Biochemist: The target is a GSKIP domain-containing protein from Cryptosporidium.

Target sequence: MKELVNIVEVLKTDYTDIVKDVKIIQETHNYINLIAYIKRDDCIEKFVLTLDSRGFKILKGKLDNLEGEIYESIESLLQTITPNNWIKYIEDFLRKIVN

Starting binder: NEEEEEYEKEIKKLLEKIIKLLKKIRKIMDNGGGSSGDIKKILKLLKKAMKYLKKIMKILKKQDKDEKNKEKLKQIEKVFNILENFYKNYEKKQ

In silico complex, binder last:
Amino acid sequence: MKELVNIVEVLKTDYTDIVKDVKIIQETHNYINLIAYIKRDDCIEKFVLTLDSRGFKILKGKLDNLEGEIYESIESLLQTITPNNWIKYIEDFLRKIVN
Amino acid sequence: NEEEEEYEKEIKKLLEKIIKLLKKIRKIMDNGGGSSGDIKKILKLLKKAMKYLKKIMKILKKQDKDEKNKEKLKQIEKVFNILENFYKNYEKKQ
């Protein structure tokens, strides 16, 4: 499916307050390996991710390693990696609806 | 018309309440957020925010004619689903 590339593009473009950069390391028809630079608290941190039809896995990054954990959506991934910035994103989203 | 203005004021008021609840959740997370008491507080705040979102969805469904209101409804439903996933994930930590 070509949907994996679309998911990486959404990660790269729709959450720029949180996800500062995305670089694809390796792309096959079954999975994508990528690096995401994600804001956590005051710092931008590097995460090595793999994405396949089941979702995202964190291969390397500064987290309690939940080996085998699959994040089925960008939302669940960002919620896990940086929950406080994710909540702030939702606040800002709701403010745009108010206006 | 006055009825539409009343609905818009109510939606705005509910959204501001939701934003305040989300700010409280974020402050708990900024101060650690991992204790059993913190998790219970976050769950309560999430539940309140979801209740207010449901109220907004009811209002928007009553105003069903305008394309802008349909788009707003989709956006509110998206936020509700996001908060519901948050709630489920924090529920597992209890």

Every structure and outcome we discuss is a computational prediction, not a measurement.

Is predicted binding preserved in the M29L+N85D candidate?

Structural biologist: Preserved and improved, so both replacements carry forward. In the binder's first helix, leucine keeps methionine's contacts with target P83 and N84 but loses I87. Position 85, in the third helix, only grazes target Q79 before and after. These contacts don't explain the gain.

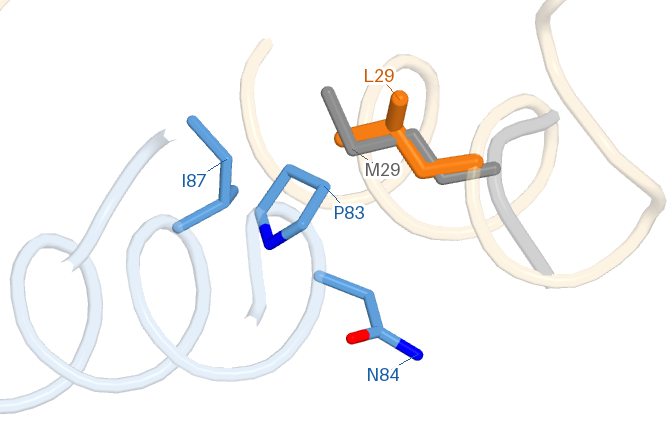
M29L near target P83, N84 and I87, with the old side chain gray, the new one orange and target residues blue. Each close-up shows one of several predicted models, with close polar atoms joined by dashes; the text goes by what most predictions agree on, which may be fewer bonds.

Biochemist: Is R26K+Y90P predicted to be the better binder?

Structural biologist: No, far worse than the best design so far, and it is dropped. Binder R26 lies against target N84, I87 and K88 and forms a salt bridge with E91, while binder Y90 skims target P83. The candidate cannot be placed reliably on the target. Proline may disrupt the third helix, though the replacements aren't separated here.

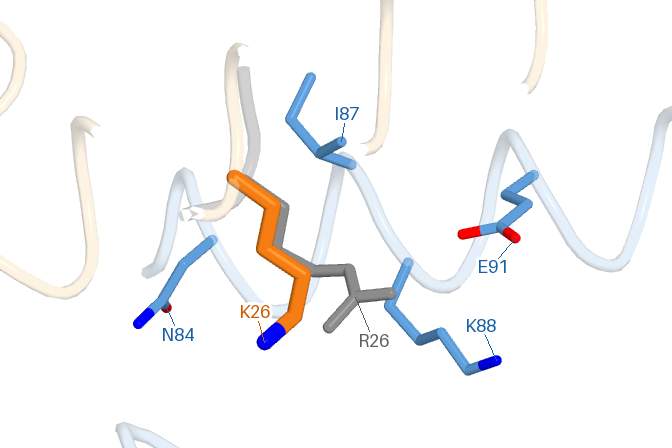
R26K with target N84, I87, K88 and E91.

Biochemist: What consequence does K12L+I76V have for modelled binding?

Structural biologist: Essentially none, so neither is kept. Leucine at binder position 12 meets target V98 as lysine does, while the shorter valine at 76 loosens its contact with target I97. Elsewhere, binder L83 gains target I90 and binder L15 loses V98.

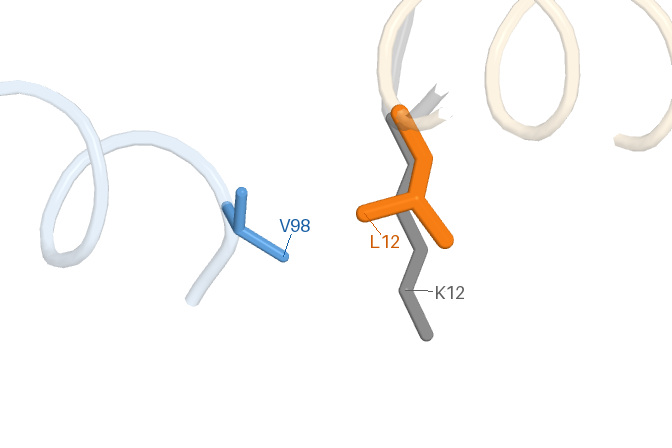
K12L beside target V98.

Biochemist: Briefly, what is the expected effect of I18V+I82L?

Structural biologist: It is expected to enhance binding, and this becomes the best design so far. Binder position 18 still rests against target L94, and 82 against target E75, W86 and I90. Binder L83 picks up I90, while binder R26 leaves target I87. The reshaped hydrophobic side chains may fit better, but neither can take the credit alone.

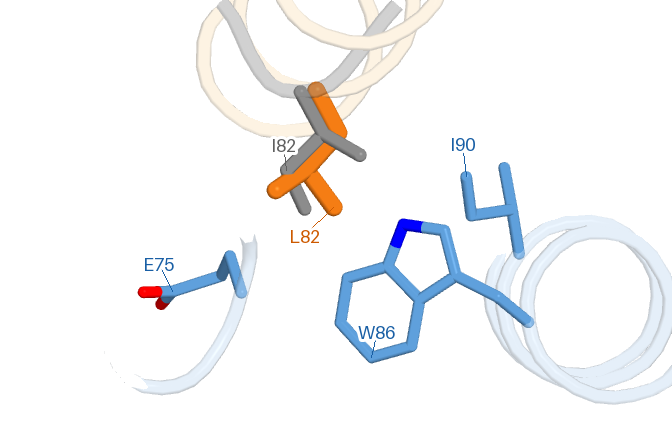
I82L with target E75, W86 and I90.

Biochemist: How would you tag the prediction for K62A+E71K: better, worse or tie?

Structural biologist: Tie, so nothing changes. Binder positions 62, in the second helix, and 71, in the third, have no persistent contact with the target before or after, which probably explains why their charges matter little.

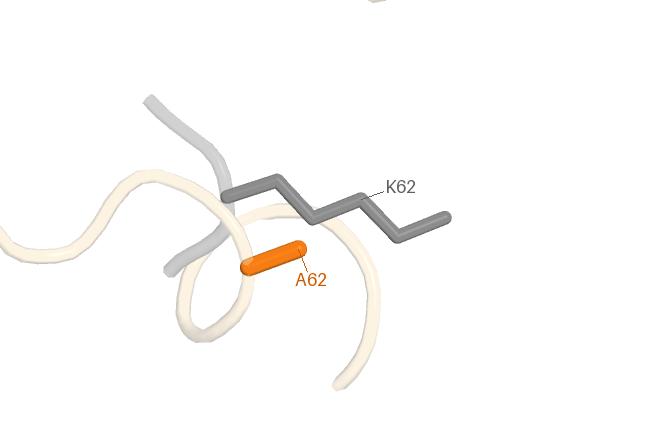
K62A, with no target residue near enough to draw.

Biochemist: Is the binder predicted to bind better with K23Q+K54I?

Structural biologist: No, about the same, and the pair is set aside. Glutamine at binder position 23 removes a positive charge near target R95 and nestles against target E91, forming a hydrogen bond. That looks favorable, yet brings no evident gain. Binder position 54 stays off the interface.

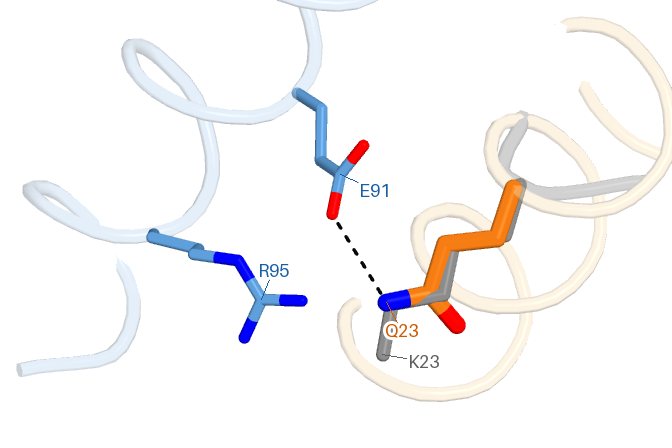
K23Q with target E91 and R95.

Biochemist: Is modelled binding preserved with I19V+R26K?

Structural biologist: Yes, essentially preserved, though neither is adopted. Binder position 19 keeps target R95 and trades L94 for E91, while binder L15 takes up L94. Lysine at 26 retains target N84 and K88 but loses the E91 salt bridge. That bridge seems dispensable, which points to proline as the likelier cause of the R26K+Y90P result.

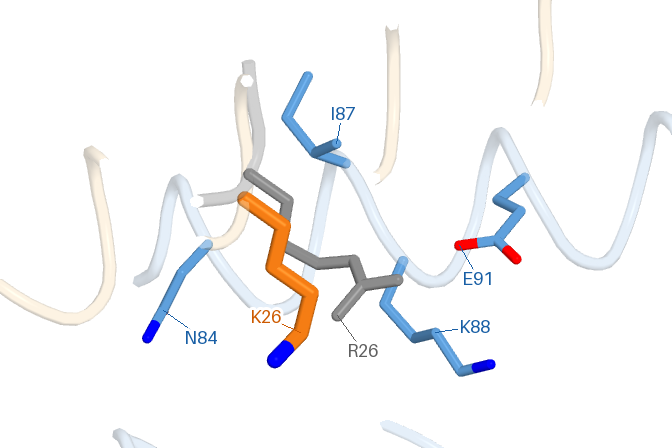
R26K among target N84, I87, K88 and E91.

Biochemist: Is K12M+D85S predicted to be the better binder?

Structural biologist: No, comparable, so the best design so far stands. Methionine touches target V98, as lysine does. Serine turns a glancing contact with target Q79 into a hydrogen bond, without apparent benefit.

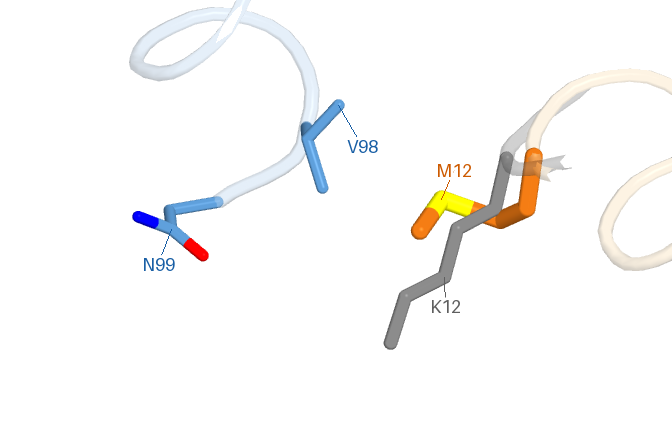
K12M with target V98 and N99.

Biochemist: What does K78R+N89L do to computed binding?

Structural biologist: It becomes stronger in the prediction, and both third-helix replacements are kept. Where lysine only brushes target Y89 and F93, arginine hydrogen-bonds to target Y15 and Y89 and forms a salt bridge with E75. Binder position 89 goes from skimming target Q79 and T80 to settling against Q79, and binder F86 gains a backbone hydrogen bond to Q79. Either replacement could be responsible.

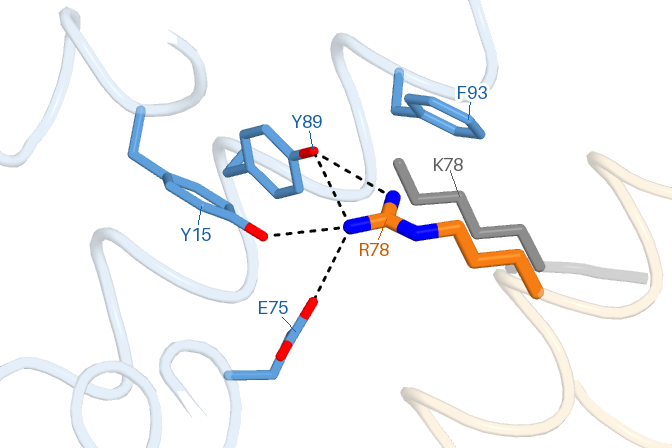
K78R with target Y15, E75, Y89 and F93.

Biochemist: What effect should I expect from I76V+R78K?

Structural biologist: No real effect on predicted binding, so I76 and R78 stay. Valine again draws back from target I97, although binder L15 now reaches it. Lysine gives up arginine's polar links to target Y15, Y89 and E75, suggesting they matter less than they appear to.

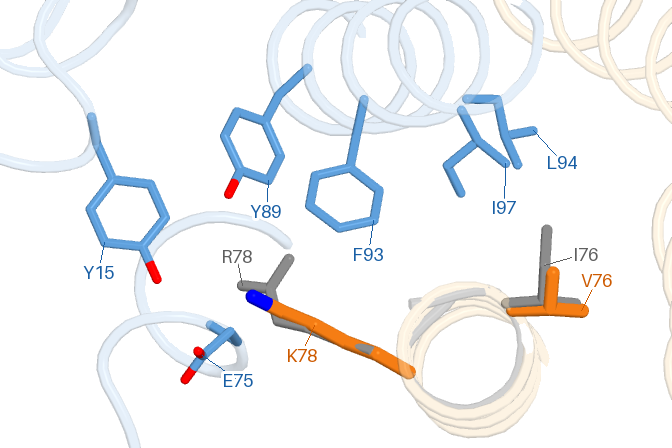
R78K and I76V with target Y15, E75, Y89, F93, L94 and I97.

Biochemist: Is the prediction for K62S+R78K better, worse or a tie?

Structural biologist: A tie, and neither is carried forward. Binder position 62 remains away from the target, and lysine at 78 loses the same polar links. I infer that N89L probably supplies more of the earlier gain, although it never appears alone.

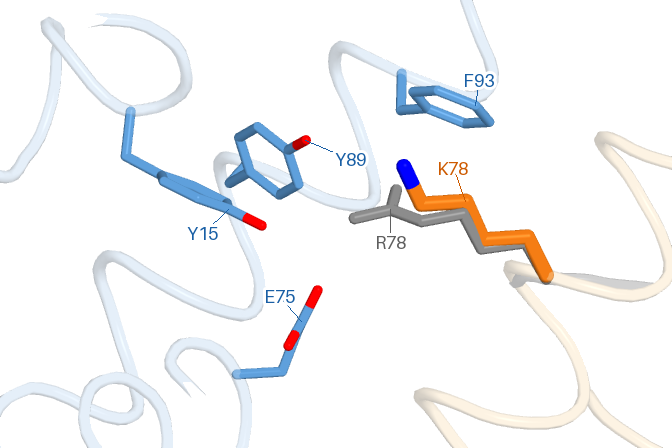
R78K with target Y15, E75, Y89 and F93.

Biochemist: Does the modelled binder do better with L22E+Q75F?

Structural biologist: No, worse, so it is discarded. Binder L22, in the first helix, sits against target I87, I90 and E91; glutamate keeps only E91. Phenylalanine at 75 retains glutamine's contacts with target F93 and I97, while binder R78 loses its hydrogen bond to target Y89. A negative charge beside hydrophobic residues and another glutamate is a plausible cause, but Q75F may contribute.

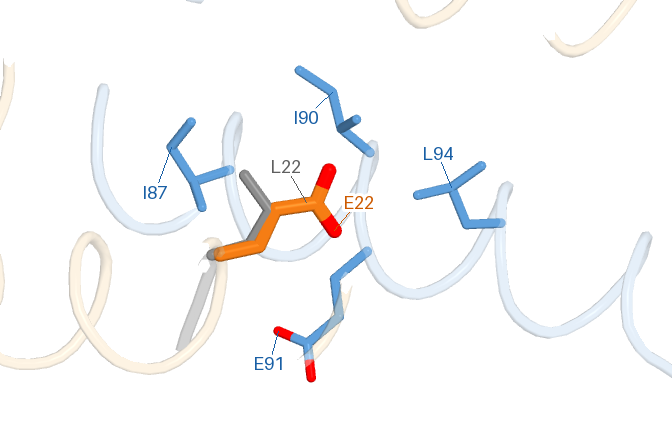
L22E with target I87, I90, E91 and L94.

Biochemist: Is predicted binding preserved with L22A+D85N?

Structural biologist: Yes, essentially, and the best design so far stays. Alanine loses target I90 and only just reaches I87 and E91, while binder N85 makes a backbone hydrogen bond with target Q79. Binder R26 and K72 gain target I87 and I97, respectively, perhaps compensating. So lost bulk alone probably doesn't explain the glutamate result.

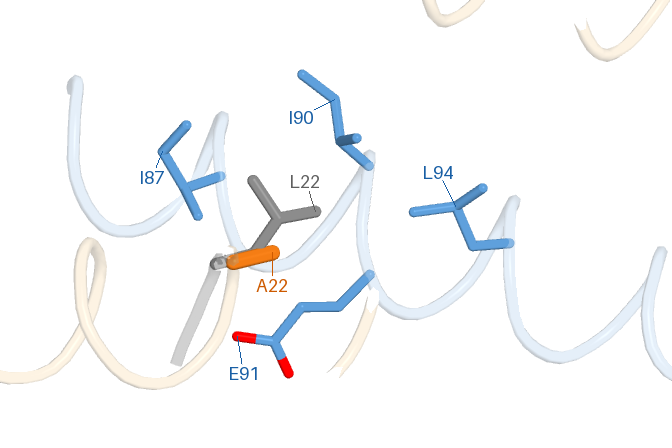
L22A with target I87, I90, E91 and L94.

Biochemist: Is L22W+L53V predicted to be the better binder?

Structural biologist: No, far worse, and it is rejected. No trustworthy bound arrangement emerges. Tryptophan may be too large for leucine's place against target I87, I90 and E91. Binder L53 has no lasting target contact, but valine there could disturb the second helix.

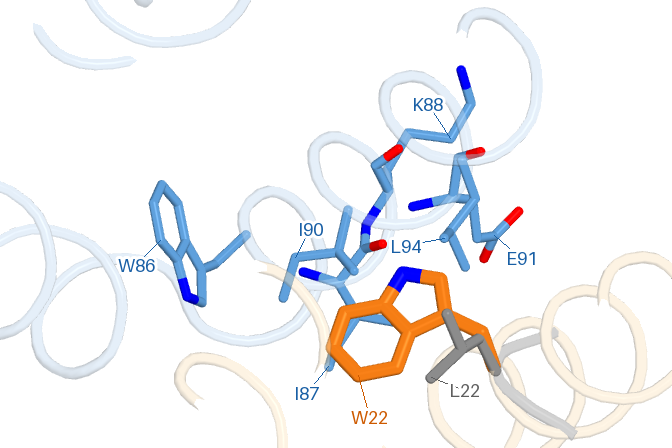
L22W laid onto the earlier design's pose, with target W86, I87, K88, I90, E91 and L94.

Biochemist: In short, what is the expected effect of R26T+F86Q?

Structural biologist: It is expected to diminish binding, so neither stays. Binder F86 spans target Q79, P83, W86 and I87; glutamine keeps only I87, and the backbone hydrogen bond to Q79 goes. Threonine at 26 touches target I87 and K88 but cannot form the E91 salt bridge. Since losing that bridge is tolerated in I19V+R26K, the missing aromatic ring is the likelier cause.

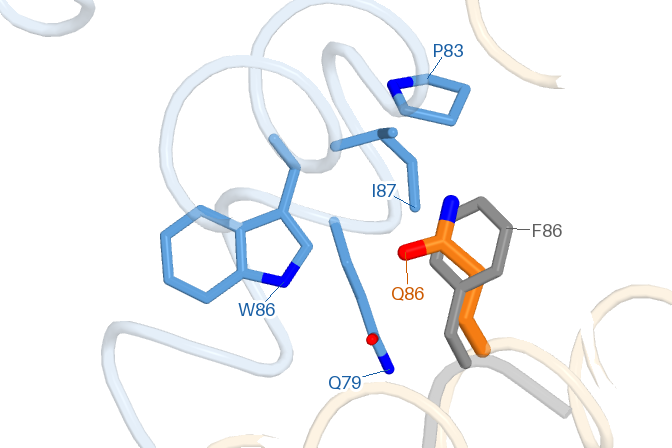
F86Q with target Q79, P83, W86 and I87.

Biochemist: Is computed binding better with I19Q+L89H?

Structural biologist: No, about the same, so these aren't retained. Glutamine keeps target L94, leaves R95 and hydrogen-bonds to the backbone of E91. Histidine meets target T80 instead of Q79. Binder L22 loses target I87 and I90, but binder R26 reaches I87 and binder L15 reaches L94, which may balance things.

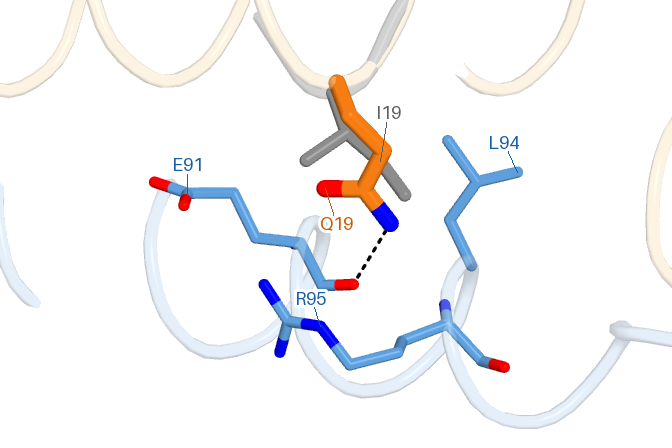
I19Q with target E91, L94 and R95.

Biochemist: Which design is best overall?

Structural biologist: The one carrying I18V+M29L+K78R+I82L+N85D+N89L. It is predicted to bind far better than the start, with a confidently modelled interface.

Final binder: NEEEEEYEKEIKKLLEKVIKLLKKIRKILDNGGGSSGDIKKILKLLKKAMKYLKKIMKILKKQDKDEKNKEKLKQIERVFNLLEDFYKLYEKKQ

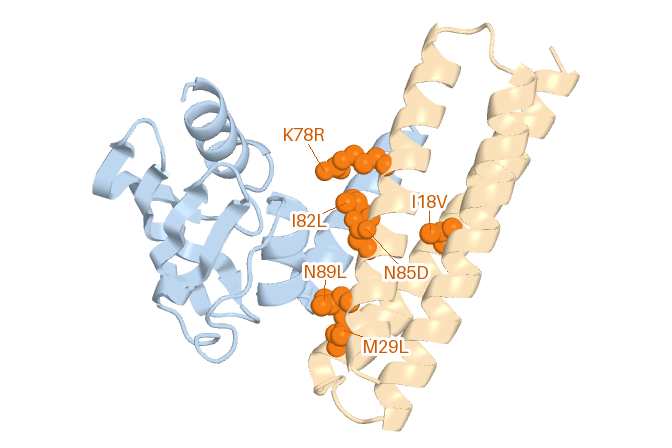
The final complex, with the target pale blue, the binder pale orange and side chains that differ from the start as orange spheres.

Biochemist: What does this target want from a binder?

Structural biologist: The predictions favor a largely hydrophobic face built from the first and third helices. Binder V18, I19 and V79 cover target L94; binder L22, L82 and L83 gather around target I90; and binder L29 meets target P83 and N84. An aromatic ring at binder position 86 and leucine at 89 appear to suit the surface around target Q79, although paired replacements leave individual credit uncertain.

Binder R26 and R78 supply salt bridges, but lysine appears tolerated at either, and extra hydrogen bonds bring no dependable gain. Position 22 seems to want a small or medium nonpolar side chain. The predictions favor avoiding a negative charge or great bulk there, glutamine in place of F86, and proline in the third helix.